# Fitting a nanobody to the strands and loops of a cupin

The site on this cupin type-2 domain-containing protein posed a mixed chemical problem. Arginines and aspartates lay among valines and leucines on its strands, while nearby loops offered prolines, methionines and exposed backbone. A binder had to cover the greasy surfaces without leaving charges and polar groups buried and unpaired.

The target sequence: MPRKLISGNLPLTVAATLGLFASTSAAMPAFAGECPTDQVTAGAMEPGATAPQGVTDDVLASIDLSSKGGDWKGNALRFRKLVVQPGGVVPWHSHEARPANILIVEGSITEYRSTCKVPIEHKAGEVTAEFGGLAHWWKNNGSKPAVLYSADILPPMAEHADTM

The starting nanobody (VHH): QVQLQESGGGLVQAGGSLRLSCAASGFIQSVDRTGWYRQAPGKEREFVAAIRDGDITAYADSVKGRFTISRDNAKNTVYLQMNSLKPEDTAVYYCAAGNDWGPVYYAYWGQGTQVTVSS

Residues are numbered sequentially along each chain, not by an antibody scheme. Each trial made one mutation in the reference, meaning the best design so far, and was compared with it. All structures and binding effects here were computed, and experiments might show something different.

## Trial 1: W101->M

W101->M, in the binder's CDR3 loop, was predicted to be severely damaging. The tryptophan had rested against target residues P52, V55, D57, V90 and P91, and with methionine the nanobody could not be placed reliably. The starting design may have depended on that broad ring to steady it on a mostly nonpolar patch.

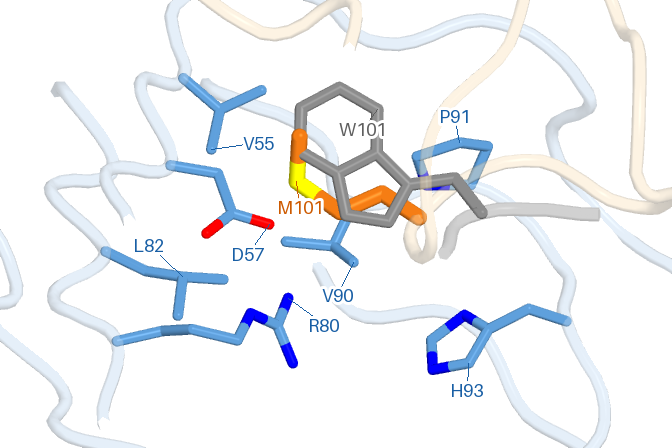
W101->M, with the old side chain in gray, the new one in orange and target residues, including V55, D57, V90 and P91, in blue. Throughout, dashed lines are the polar contacts of just the one model drawn; the text counts only contacts that most of the models share.

## Trial 2: Y105->L

Y105->L, also in CDR3, was predicted to be very damaging. Tyrosine had lain against the target's L154, P155 and M157 and hydrogen-bonded to the P155 backbone. Leucine is hydrophobic but has neither ring nor hydroxyl, which may explain why no dependable binding mode emerged.

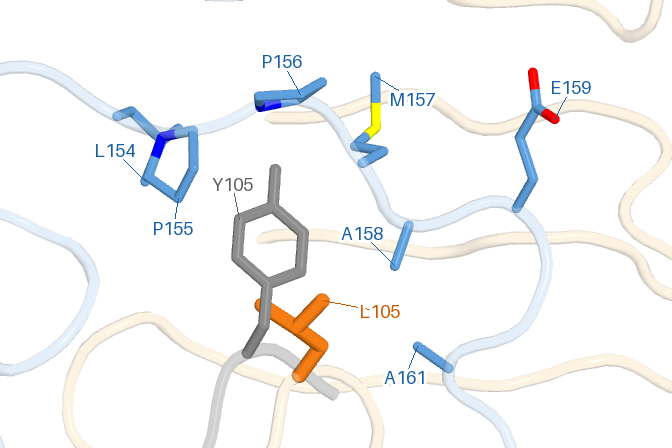
Y105->L beside target residues L154, P155 and M157.

## Trial 3: R52->Y

In CDR2, R52->Y was predicted to do major damage. The arginine had leaned on the target's M157, whereas the variant's position was uncertain. A rigid ring perhaps could not follow the path of the flexible arginine chain.

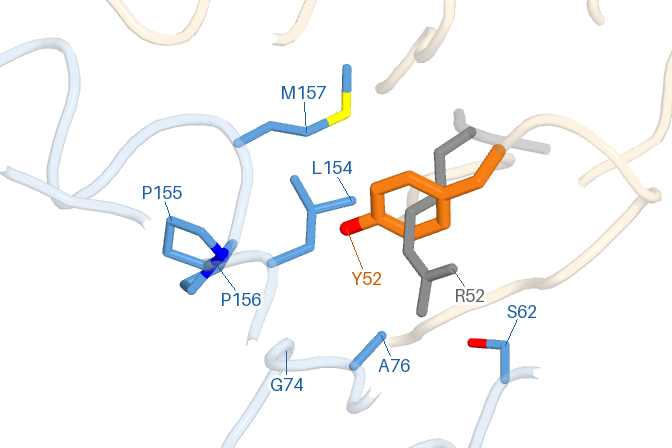
R52->Y near target residues S62, L154 and M157.

## Trial 4: Y105->H

The prediction for Y105->H in CDR3 was strongly damaging. Histidine kept an aromatic ring and could donate a hydrogen bond, yet it gave no convincing complex. Being shorter and more polar, it probably could not both cover the target's L154 and M157 and reach the P155 backbone as tyrosine had.

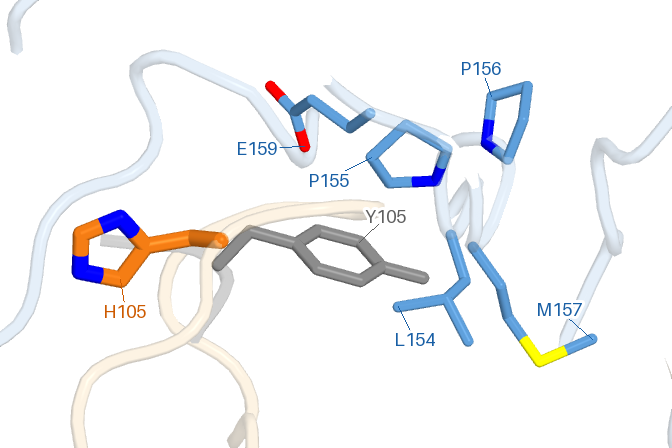
Y105->H laid onto the earlier design's pose, with target residues L154, P155 and M157.

## Trial 5: V104->K

V104->K in CDR3 was predicted to be advantageous. Valine had made no lasting contact with the target, but lysine reached the target's T163, lying against it and hydrogen-bonding to its backbone. A long chain with a polar tip plausibly suited this exposed stretch near the target's C-terminus. The K104 variant became the reference.

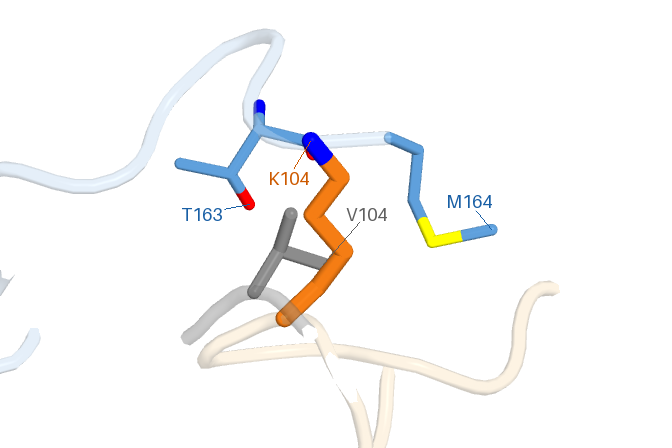
V104->K with target residues T163 and M164.

## Trial 6: Y105->T

Next door in CDR3, Y105->T was predicted to be highly damaging. In the new reference, tyrosine touched the target's H160 as well as L154, P155 and M157, and retained its backbone hydrogen bond. Threonine left the binding mode unresolved, probably because so short a side chain could replace neither the ring's surface nor the hydroxyl's reach.

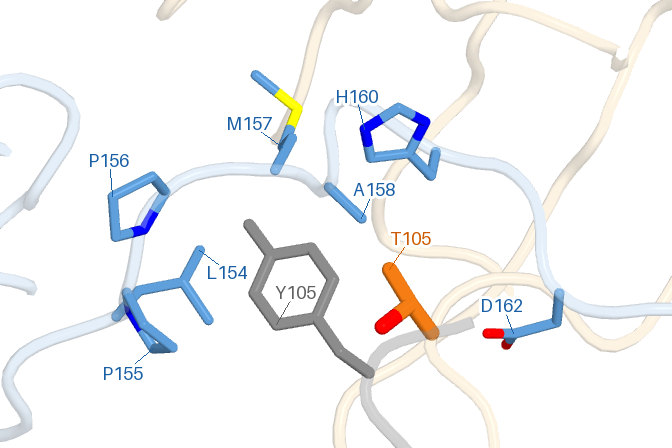
Y105->T among target residues L154, P155, M157 and H160.

## Trial 7: T57->L

The CDR2 mutation T57->L came out as heavily damaging in the prediction. The binder's threonine had only grazed the target's M157, yet the leucine variant could not be positioned with confidence. Such a faint contact did not explain so large a loss.

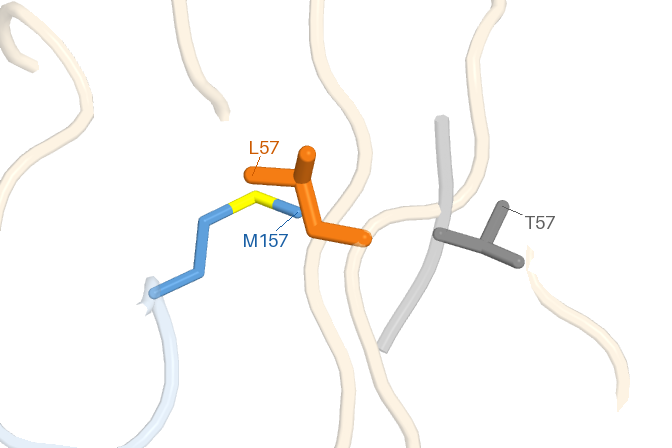
T57->L overlaid on the earlier design's pose, next to target residue M157.

## Trial 8: G102->M

G102->M in CDR3 was predicted to be very damaging. Like glycine, methionine only brushed the target's W92, H93 and S94. Elsewhere, binder Y37 lost its hydrogen bond to the backbone of target H160, and binder W109 lost contact with target M164. The added side chain may have shifted the nanobody, costing framework contacts for no local gain.

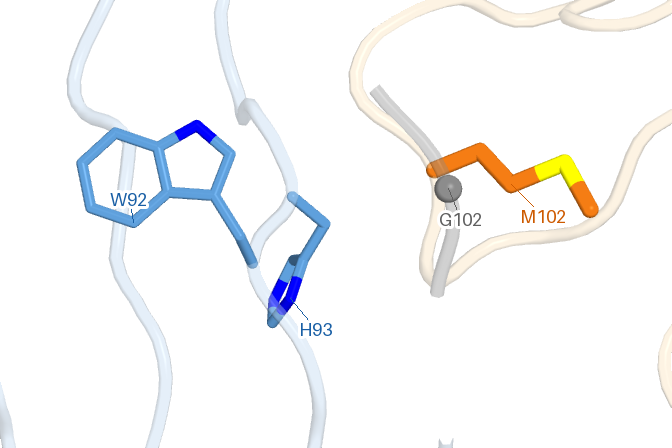
G102->M beside target residues W92 and H93.

## Trial 9: W101->Q

W101->Q in CDR3 was predicted to be severely damaging. The reference tryptophan had covered the target's P52, V55, D57 and P91, and glutamine produced no trustworthy arrangement. A polar amide was probably a poor partner for the proline and valine surfaces.

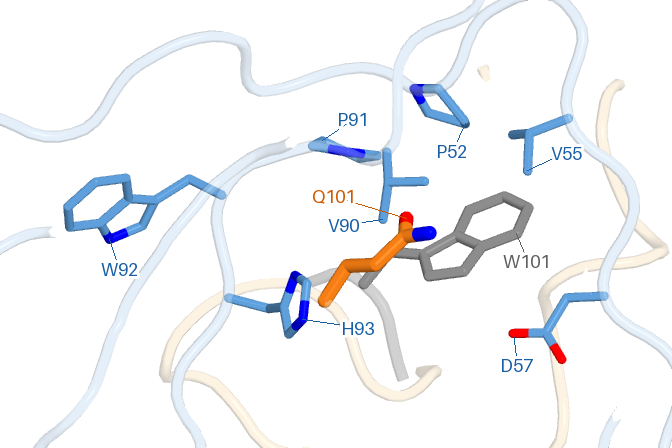
W101->Q with target residues P52, V55, D57 and P91.

## Trial 10: R33->E

Reversing a CDR1 charge with R33->E was predicted to do serious damage. The binder's R33 had sat close to the target's R78, so glutamate could in principle have turned repulsion into attraction. Instead, the complex became uncertain, a result these contacts did not explain.

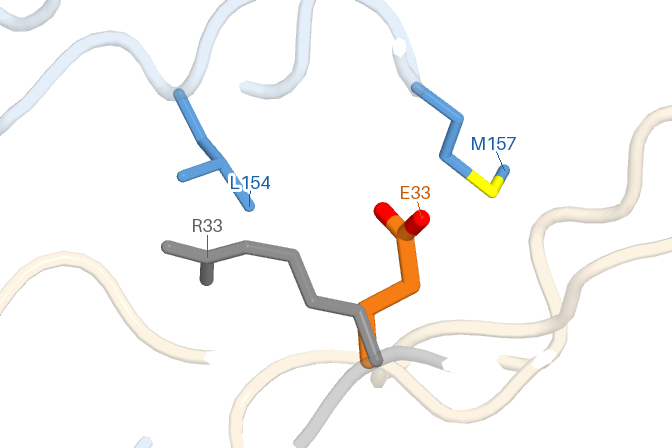
R33->E near target residues L154 and M157.

## Trial 11: A50->L

For A50->L in CDR2, the predicted effect was strongly damaging. Alanine's methyl group had fitted against the target's M157, and the leucine variant had no reliable placement. The larger side chain likely crowded the space that this methionine occupied.

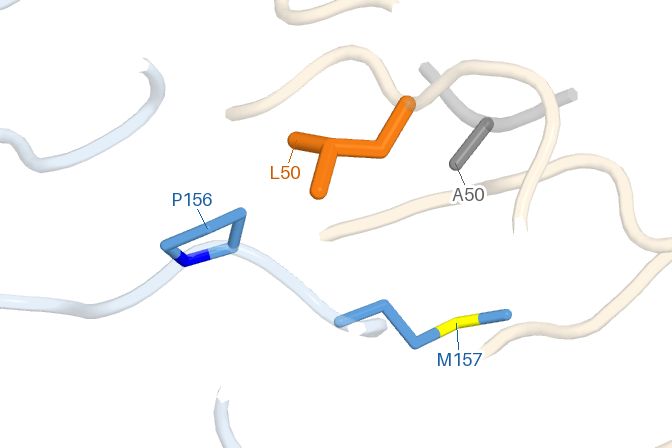
A50->L beside target residues P156 and M157.

## Trial 12: R33->I

R33->I in CDR1 was predicted to be highly damaging. Isoleucine removed the positive charge near the target's R78 but left the binding mode in doubt. With both acidic and hydrophobic replacements faring badly, arginine seemed to supply something that outweighed the repulsion.

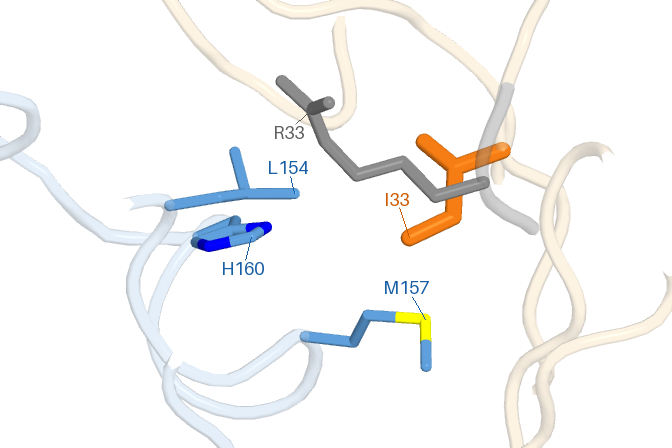
R33->I with target residues L154, M157 and H160.

## Trial 13: W101->N

Back in CDR3, W101->N was predicted to cause heavy damage. No credible complex remained once asparagine replaced the ring that had spanned the target's P52, V55, D57 and P91. As with glutamine, this suggested that the patch needed a sizeable nonpolar partner.

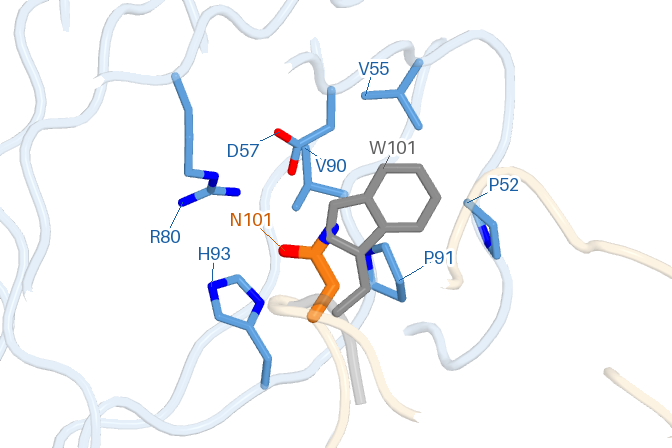
W101->N among target residues P52, V55, D57 and P91.

## Trial 14: D53->F

D53->F in CDR2 was predicted to be strongly advantageous. Aspartate had had no steady partner, whereas phenylalanine lay along the target strand formed by V59, L60, A61 and S62. The binder's R33 also gained contact with target L154. Covering this largely hydrophobic strand with a ring probably gave the nanobody an additional anchor. F53 joined K104 in the reference.

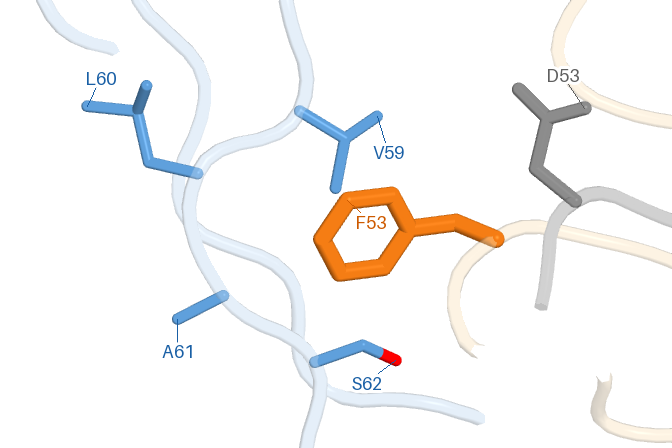
D53->F alongside target residues V59, L60, A61 and S62.

## Trial 15: W101->M

W101->M, now made alongside F53 and K104, was predicted to be advantageous. Methionine kept the contacts with the target's P52, D57, V90 and P91 but not V55, and binder D100 lost a backbone hydrogen bond to target R98. Those changes did not themselves explain the gain.

The same mutation had been severely damaging in the first trial's prediction. Perhaps a nanobody better anchored elsewhere no longer needed the large ring and could benefit from a flexible hydrophobic chain, although no variant separated the roles of F53 and K104 in this reversal. M101 was carried into the reference.

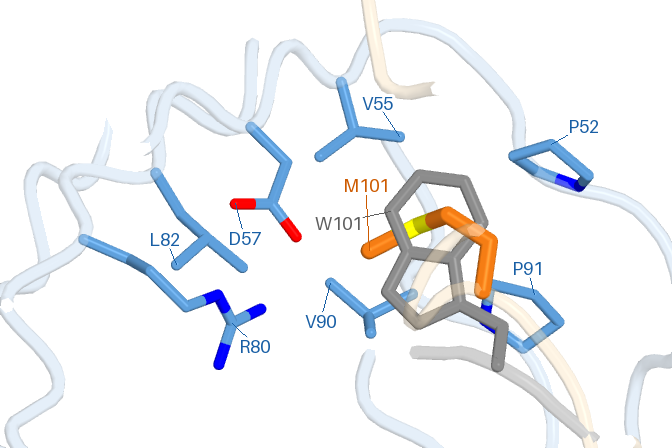
W101->M with target residues P52, V55, D57, V90 and P91.

## Trial 16: Y106->R

The CDR3 mutation Y106->R was predicted to be very damaging. Tyrosine had hydrogen-bonded to the backbone of target M157 and rested on target H160, while the arginine variant could not be placed securely. Arginine can donate hydrogen bonds too, but its charged, flexible chain probably could not reproduce the ring's fit.

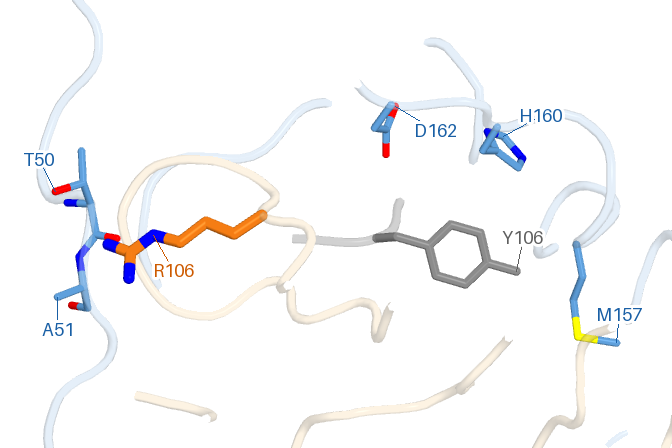
Y106->R laid onto the earlier design's pose, near target residues M157, H160 and D162.

## Trial 17: G102->N

G102->N in CDR3 brought severe predicted damage. Glycine had only skimmed the target's W92 and H93, and asparagine left the complex ill-defined. Together with the methionine result at this position, that suggested the loop needed glycine's small size or backbone freedom.

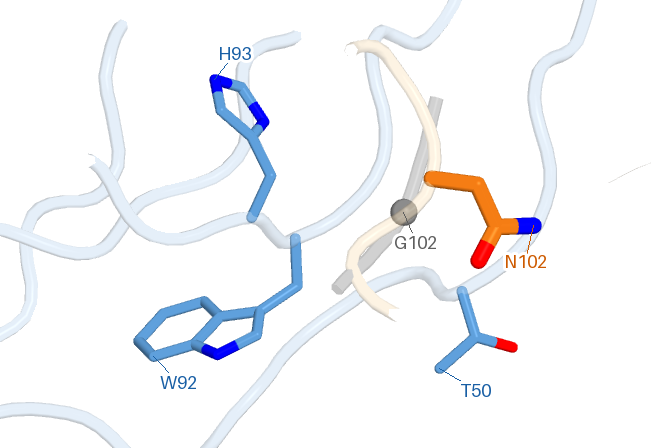
G102->N beside target residues T50, W92 and H93.

## Trial 18: R52->W

R52->W in CDR2 was predicted to be highly damaging. In this reference, arginine hydrogen-bonded to the target's S62 as well as touching M157. Tryptophan, like tyrosine earlier, gave no reliable binding mode, consistent with a space better suited to a slender chain than to a bulky ring.

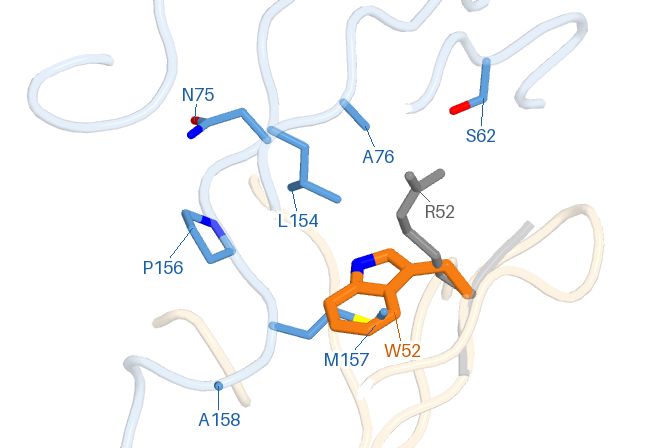
R52->W overlaid on the earlier design's pose, with target residues S62, L154 and M157.

## The best design

The best design combined D53->F, W101->M and V104->K, and was predicted to be far better than the start.

Its sequence: QVQLQESGGGLVQAGGSLRLSCAASGFIQSVDRTGWYRQAPGKEREFVAAIRFGDITAYADSVKGRFTISRDNAKNTVYLQMNSLKPEDTAVYYCAAGNDMGPKYYAYWGQGTQVTVSS

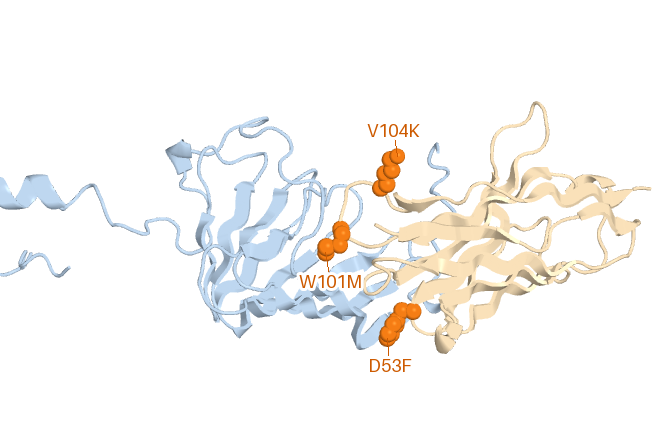
The whole final complex, with the target in pale blue, the binder in pale orange and the side chains that differ from the start as orange spheres.

## What this target wants from a binder

The predictions favored hydrophobic cover on the target's nonpolar patches. Phenylalanine at binder position 53, against the target strand from V59 to S62, brought the largest gain. Position 101 needed a substantial nonpolar side chain against target P52, V90 and P91, with methionine preferred to tryptophan only in the design carrying F53 and K104.

Around the target's M157 loop, they favored binder tyrosines at 105 and 106, which combined ring contact with hydrogen bonds to the target backbone, along with a small alanine at 50 and a flexible arginine at 52. Lysine was preferred to valine at 104, although its contact with target T163 was not evident in the final complex.

Positions that were never varied also carried the modelled interface. Binder D100 formed salt bridges with target R78, R80 and R98, and binder D32 paired with R78, suggesting that both should stay acidic. In CDR1, F27 met target P52 and Q29 hydrogen-bonded to the target strand at D57 and D58. Framework residues Y37, R45, F47, Y94 and W109 held the target's C-terminal stretch.

In the binder, the predictions argued against amides at 101, smaller substitutes at 105, arginine at 106, aromatic rings at 52, leucine at 50 or 57, and replacing G102. They also favored keeping R33, despite the like charge facing it on the target.